The target is a methylated-DNA--[protein]-cysteine S-methyltransferase from Planctomycetota, possibly a single domain of it.

Target sequence: MSTRNEKLAYAAWPTAWGPMGGVWGPKGLRRVVLPHYQMDQLLELLSWEHAGAVRDETPFEQFIAASREYFNARRVDFSDIDCDLPGEQTFAGKVLRACRRIPYGQTRSYSSLAMEIGREDAARAVATALSKNTIPLVVPCHRVTYADGNPGGFSAEGGVALKQRMLDLERRTGNR

Starting binder: DEDDTEEEKKDKKRFRRLAKKFIKLNKKGKLTIEEAEELLKGLREIADRHENIKFNAPFRQKFVDLMSAYKKLKAQ

A model of the two together, with the target as the first chain:
Amino acid sequence: MSTRNEKLAYAAWPTAWGPMGGVWGPKGLRRVVLPHYQMDQLLELLSWEHAGAVRDETPFEQFIAASREYFNARRVDFSDIDCDLPGEQTFAGKVLRACRRIPYGQTRSYSSLAMEIGREDAARAVATALSKNTIPLVVPCHRVTYADGNPGGFSAEGGVALKQRMLDLERRTGNR
Amino acid sequence: DEDDTEEEKKDKKRFRRLAKKFIKLNKKGKLTIEEAEELLKGLREIADRHENIKFNAPFRQKFVDLMSAYKKLKAQ
Repeated sequence: MSTRNEKLAYAAWPTAWGPMGGVWGPKGLRRVVLPHYQMDQLLELLSWEHAGAVRDETPFEQFIAASREYFNARRVDFSDIDCDLPGEQTFAGKVLRACRRIPYGQTRSYSSLAMEIGREDAARAVATALSKNTIPLVVPCHRVTYADGNPGGFSAEGGVALKQRMLDLERRTGNR
Repeated sequence: DEDDTEEEKKDKKRFRRLAKKFIKLNKKGKLTIEEAEELLKGLREIADRHENIKFNAPFRQKFVDLMSAYKKLKAQ
């Protein structure tokens, strides 16, 4: 939860899959809303969720460009986008950072991610932490699936269908 | 969800009830601007208490749908 005195910016912009948006705080990107809502709905949602935030695209310029390329089926690396993640010492922070390392076009299982962070018995807790990811795409929780090929859940609007569509996009690009 | 506190479970049910009331009254043509604003205020207050409502996609979708309906009602 942000403090009442911190400066937050929000923005929404078109992509090939429709408008997306986000919130930018003092430590970087804090929230991403993937394409799902119409533009006017998205702007209302962002302003409602983040009282006092100012509509301002300026901090988002690099992310706007990268996200448009992604939804135009281009391989994109979001590693240079500053993100406001939970602390590195927290379980959630470790999960999200491990997730962020999954390359475009690849997937990992919940259990393999748990092993990567030294918590081999924590696959369920990993799934829970990923379900609370506020920065999808940049932290690519859509790339985490069950080992048997079951895509698992997706907490972003659009649900599992959107997750599968993103995976399909990345597979098509990787096969070229 | 099993990880929800009892308060969170109760408030998720209250959120759904308020949203249903909004929809029902609006479909019947009986929703006033004042009633719509009061229901939306109630929904916002519940969401502000619980991040697992405020940032949960199904609840966000519901709130967006109701805000859209409210704007349409106000424009009349």

All structures and outcomes below are computed predictions, and none has been tested by experiment.

## Step 1: R44Y/F55Q

In the starting binder, the first reference, R44 rests against target W48, and F55 against target R31, E49 and H50. Predicted binding is essentially unchanged, so the reference stays. Y44 keeps the W48 contact, while Q55 only grazes target T134. Binder K54 and F59 reach W48 and F63 reaches target L45, which may offset the lost phenyl ring.

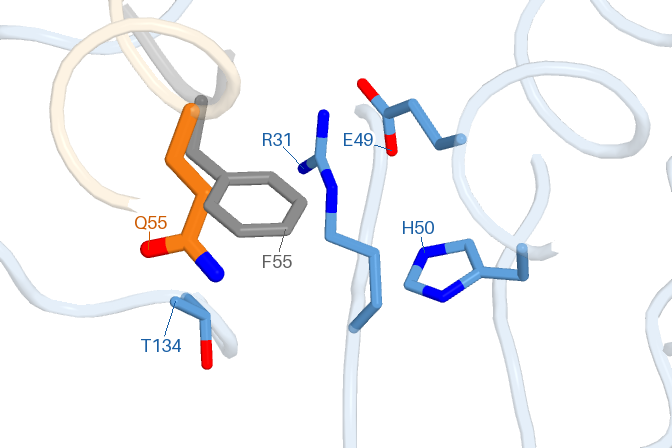
F55Q near target R31, E49, H50 and T134, with the old side chain gray, the new one orange and target residues blue. These views use one predicted model apiece and draw its polar contacts as dashes; only those that persist from model to model count as bonds in the text.

## Step 2: R44K/A47L

Binder R44 and A47, in helix 2, both lie against target W48. The pair of replacements is predicted to weaken binding sharply. The variant has no reliable placement on the target. Leucine may crowd the tryptophan where alanine fits, but its effect cannot be separated from the lysine's.

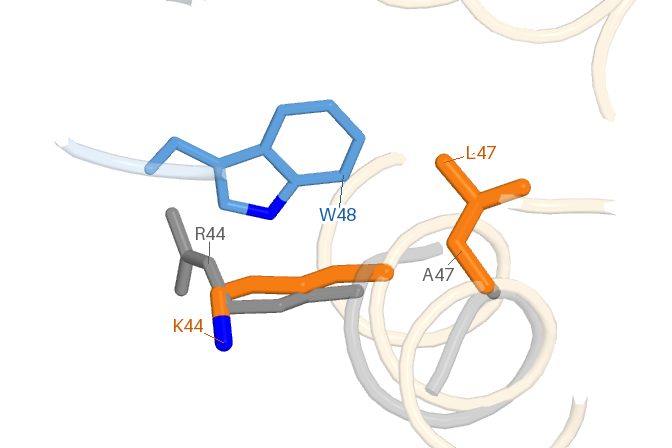
R44K/A47L beside target W48.

## Step 3: R44E/E51T/Q61M

Binder R44 touches target W48, and E51 has no lasting partner. Q61, in helix 4, hydrogen-bonds to target H36 and has a backbone hydrogen bond with target Y37. This variant ranks far worse, and its position is uncertain. Methionine cannot replace the glutamine's side-chain hydrogen bonding, and glutamate adds negative charge near an acidic target helix; either could contribute.

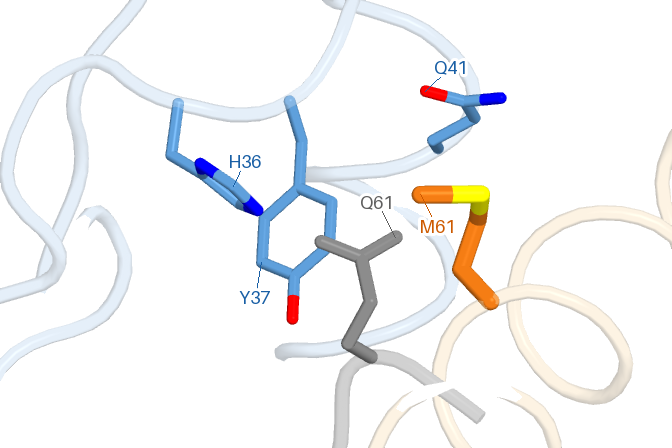
Q61M with target H36, Y37 and Q41.

## Step 4: E51M/R60N/M67T

Binder R60, in helix 4, forms salt bridges with target E49 and E157, touches L45 and sits close to the like-charged R31. Binder M67 brushes target E44, and E51 makes no steady contact. Predicted binding is reduced. N60 still touches L45 and hydrogen-bonds to both glutamates, T67 rests on target E44, and M51 finds no partner. Trading salt bridges for neutral hydrogen bonds is a likely cost.

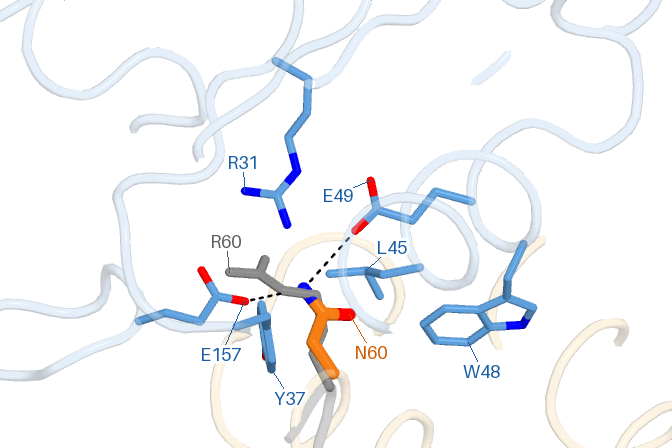
R60N among target R31, L45, E49 and E157.

## Step 5: V64F/S68Q

In binder helix 4, V64 nestles among target Y37, Q41 and L45, and S68 hydrogen-bonds to Q41. These replacements are expected to reduce affinity greatly. No trustworthy binding arrangement emerges. Both side chains grow, so there may be too little room where this helix meets the target.

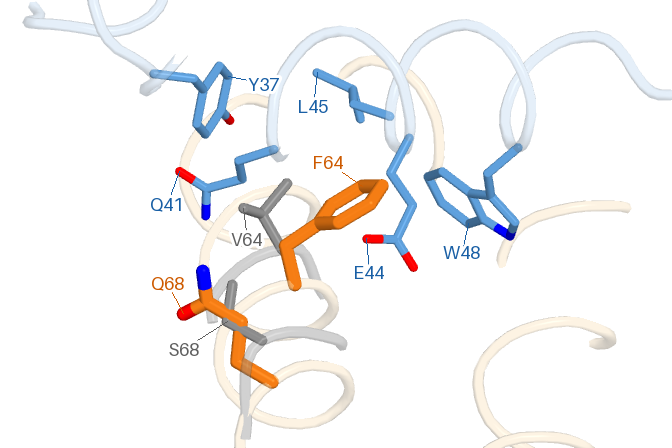
V64F/S68Q facing target Y37, Q41 and L45.

## Step 6: F63H

Binder F63, in helix 4, lies against target W48. Histidine here is predicted to strengthen binding substantially, and the variant becomes the reference. H63 keeps the W48 contact. Binder K54 also reaches W48, and binder E2 forms a salt bridge with target R124. R60 moves clear of target R31 and loses L45. Reduced charge repulsion may help, but the contacts do not fully explain so large a gain.

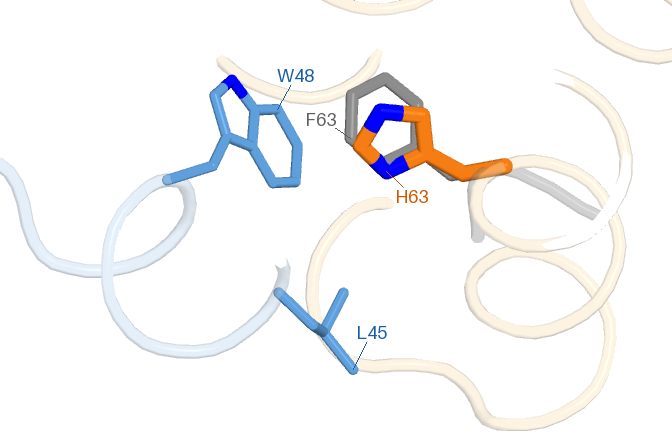
F63H beside target L45 and W48.

## Step 7: R49E/A57P

Binder R49 only skims target M1, while A57, early in helix 4, touches target E157. The variant ranks worse than the reference. The binder's new E49 has no stable contact, and P57 touches target A156 as well as E157. These contacts offer no clear explanation; the charge reversal or proline's rigid backbone could be responsible.

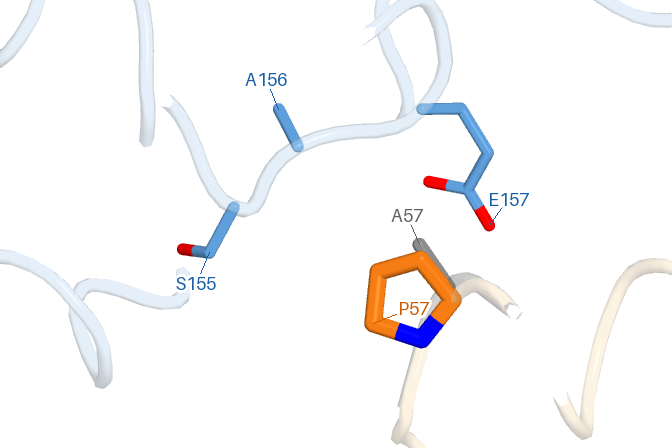
A57P by target S155, A156 and E157.

## Step 8: R60D/K71E

Binder R60 forms salt bridges with target E49 and E157, and binder K71 with target E44. Reversing both charges is predicted to impair binding severely. The complex cannot be modelled with confidence. Acidic side chains would now face target glutamates at both sites, making repulsion the probable cause.

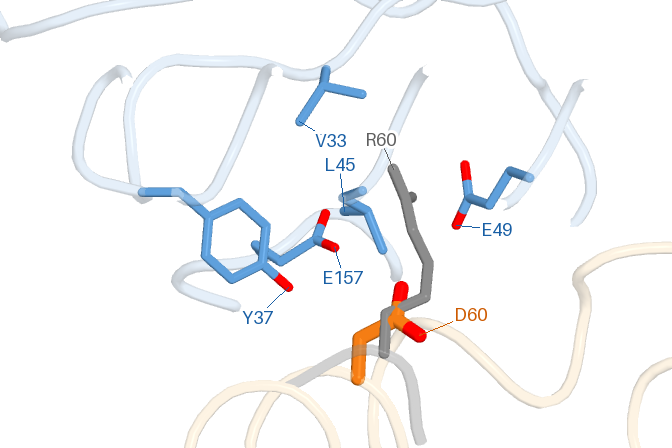
R60D overlaid on the reference's pose, with target L45, E49 and E157.

## Step 9: K54R/H63F

Binder K54, in helix 3, touches target W48 and E49 and hydrogen-bonds to the E49 backbone; H63 touches W48. Predicted binding is improved, and both replacements enter the reference. R54 keeps the E49 interactions, and the restored F63 spans target E44, L45 and W48. Binder L43 and F59 now meet W48, and binder R44 hydrogen-bonds to its backbone. Fuller enclosure of the tryptophan plausibly explains the gain.

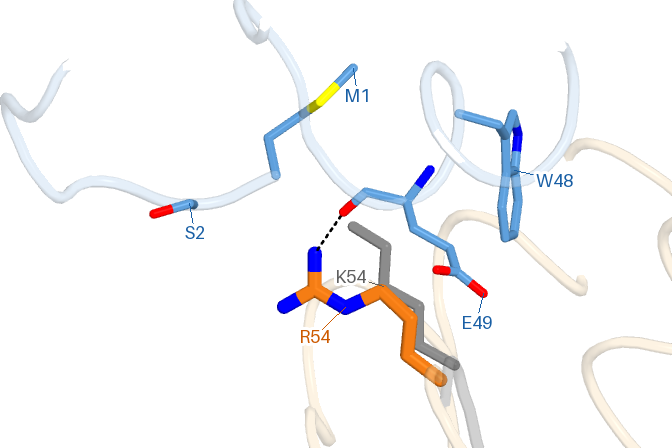
K54R near target W48 and E49.

## Step 10: E35D/M67N/S68T

Binder M67 leans on target E44, S68 hydrogen-bonds to target Q41, and E35 has no regular partner. Together the replacements are expected to enhance affinity, and all three are carried forward. N67 hydrogen-bonds to target E44, which F63 no longer touches. T68 preserves the bond to Q41, and D35 stays out of contact. An amide probably suits the glutamate better than methionine does, though no replacement is tested alone.

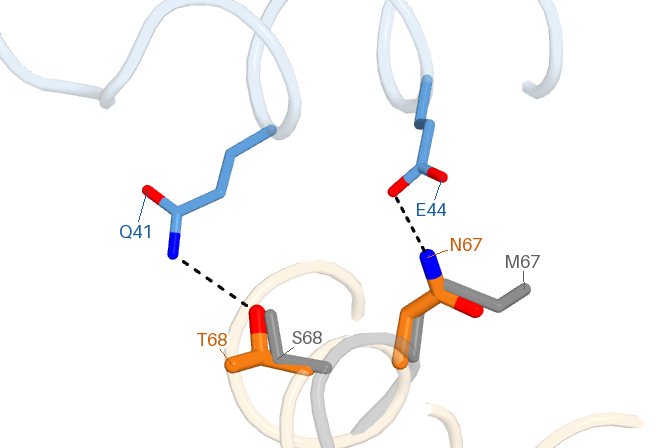
M67N/S68T opposite target Q41 and E44.

## Step 11: L43V/F55L

Binder L43, in helix 2, contacts target W48, and F55 covers target R31, E49 and H50. The variant ranks far below the reference. V43 loses W48, as does binder F59, and L55 retains only R31. The smaller side chains seem to leave gaps. Since Q55 is tolerated in step 1, the loss around W48 may matter more.

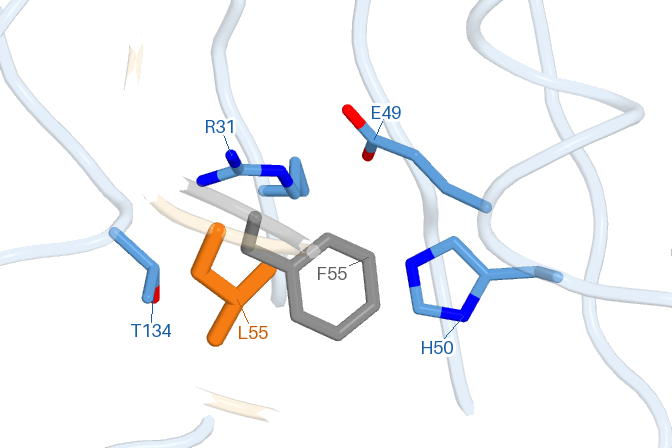
F55L with target R31, E49 and H50.

## Step 12: R49K/F55Y/F63W

Binder F55 sits against target R31, E49 and H50, and F63 against target L45 and W48; binder R49 lacks a steady contact. Predicted binding is greatly reduced. Y55 adds a hydrogen bond to H50, W63 extends to target E44, and binder D3 pairs with target K132, while K49 remains unengaged. However, binder L43 and F59 both lose W48, perhaps displaced by the bulkier W63.

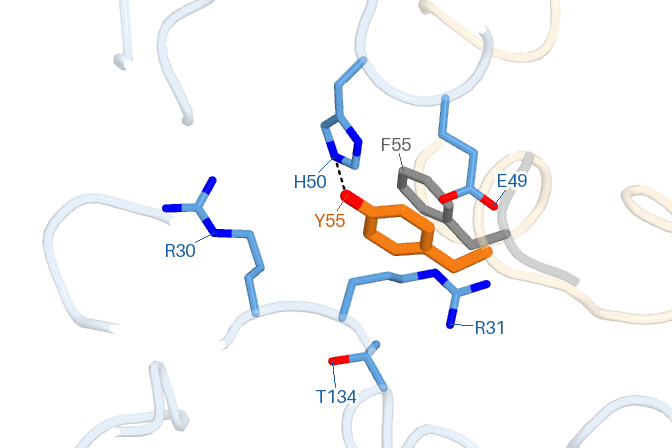
F55Y with target R31, E49 and H50.

## Step 13: A57K/R60M

Binder A57 touches target E157. R60, again close to target R31, contacts L45 and forms salt bridges with E49 and E157. A large drop in affinity is expected from this pair. M60 lies against target L45, W48 and E49 but cannot form salt bridges, and K57 only skirts the target loop around E157. Binder F55 also trades target E49 for T134. Leaving the glutamates without their charged partner probably outweighs the added nonpolar contact.

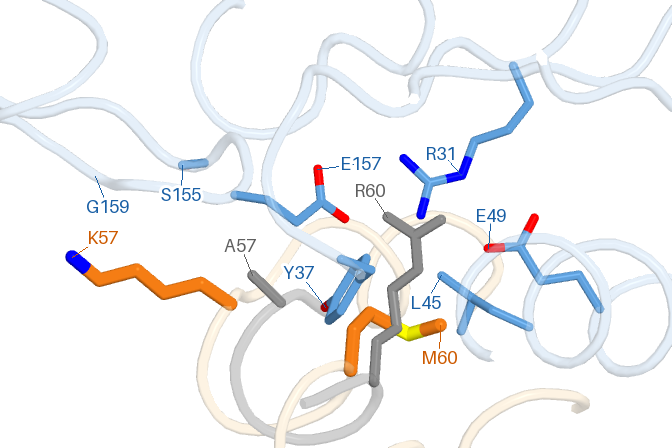
A57K/R60M near target L45, E49, S155 and E157.

## Step 14: L43I

Binder L43 rests against target W48. This single replacement is predicted to weaken binding markedly. I43 hardly reaches the tryptophan, and binder F59 loses it too. Isoleucine matches leucine in size but branches next to the backbone, like the valine in step 11, so shape appears to matter here as well as hydrophobicity.

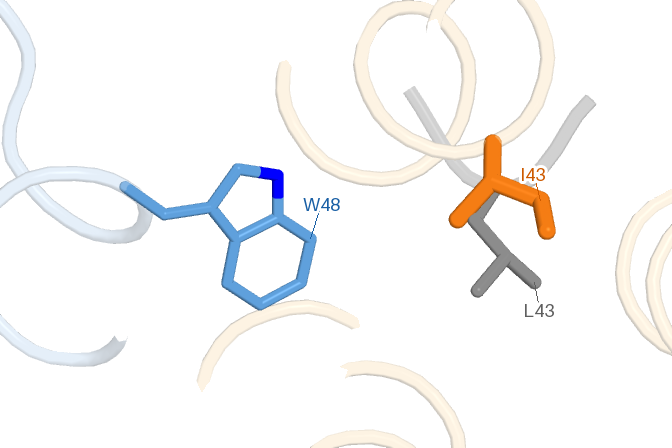
L43I next to target W48.

## Step 15: R54K

Binder R54 touches target E49 and hydrogen-bonds to its backbone. Returning to lysine ranks far worse. K54 keeps both interactions, and binder A57 gains target A156, but binder L43, R44 and F59 lose the W48 interactions acquired in step 9. This isolates a contribution from arginine, which seems to hold the binder in a position that encloses W48, at least with F63 present.

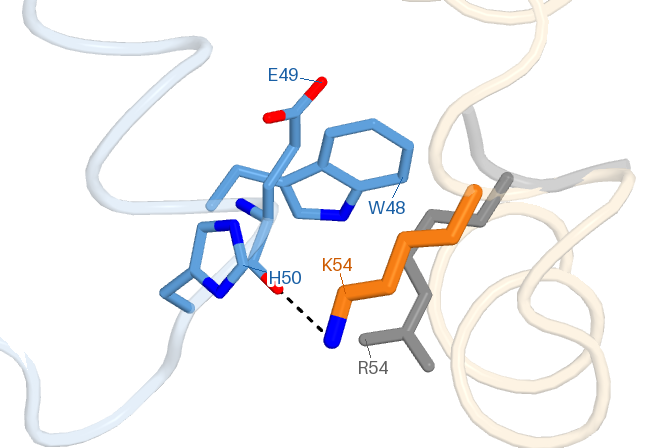
R54K by target W48, E49 and H50.

## Step 16: D48Q/A57E/R60K

Binder D48 has no persistent contact, A57 touches target E157, and R60 bridges target E49 and E157. The combination is predicted to impair binding heavily. K60 keeps the salt bridge to E157 but not to E49. E57 touches target A156 and E157 and makes a backbone hydrogen bond with S155, binder N52 meets target K132, and Q48 stays unengaged. Along binder helix 4, Q61 loses its bond to target Y37, V64 leaves L45, and T68 loses Q41. Lysine may be unable to span both glutamates, and E57 may repel E157.

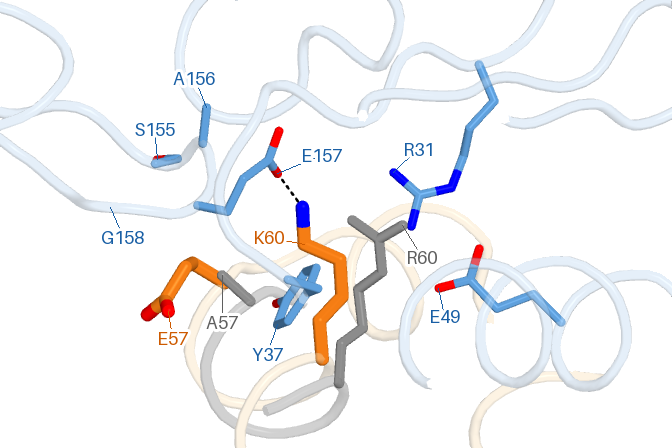
A57E/R60K with target R31, E49, S155 and E157.

## The final design

The step 10 variant is the best overall. It carries E35D/K54R/M67N/S68T, has a confidently predicted interface and ranks far better than the start.

Final binder: DEDDTEEEKKDKKRFRRLAKKFIKLNKKGKLTIEDAEELLKGLREIADRHENIRFNAPFRQKFVDLNTAYKKLKAQ

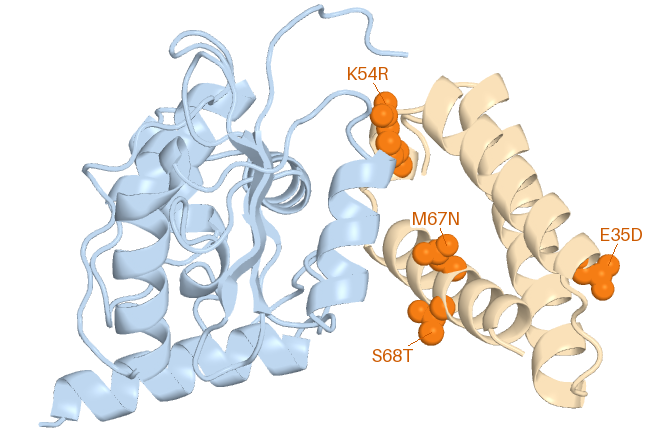
The final complex, with the target pale blue, the binder pale orange and side chains that differ from the start as orange spheres.

## What the target wants

The predictions favor close enclosure of target W48 by binder L43, R44, A47, F59 and F63. Position 43 prefers leucine to beta-branched residues. Arginine at 54 contacts target E49 and appears to support this cluster. At 63, histidine ranks above phenylalanine when 54 is lysine, while phenylalanine works well with R54.

The target's acidic residues favor positive or hydrogen-bonding partners: binder R60 for E49 and E157, K71 for D40 and E44, and N67 for E44. Every variant replacing R60 ranks worse, although each includes other changes. Binder Q61 hydrogen-bonds to target H36, while compact V64 and T68 fit around target Q41. Binder F55 covers target R31, E49 and H50, but is not shown to be essential.

The predictions argue against acidic residues at binder positions 60 and 71 and, more tentatively, against extra bulk at 47, 57, 63, 64 and 68. New contacts elsewhere do not appear to compensate for loosening the cluster around W48 or losing the R60 salt bridges.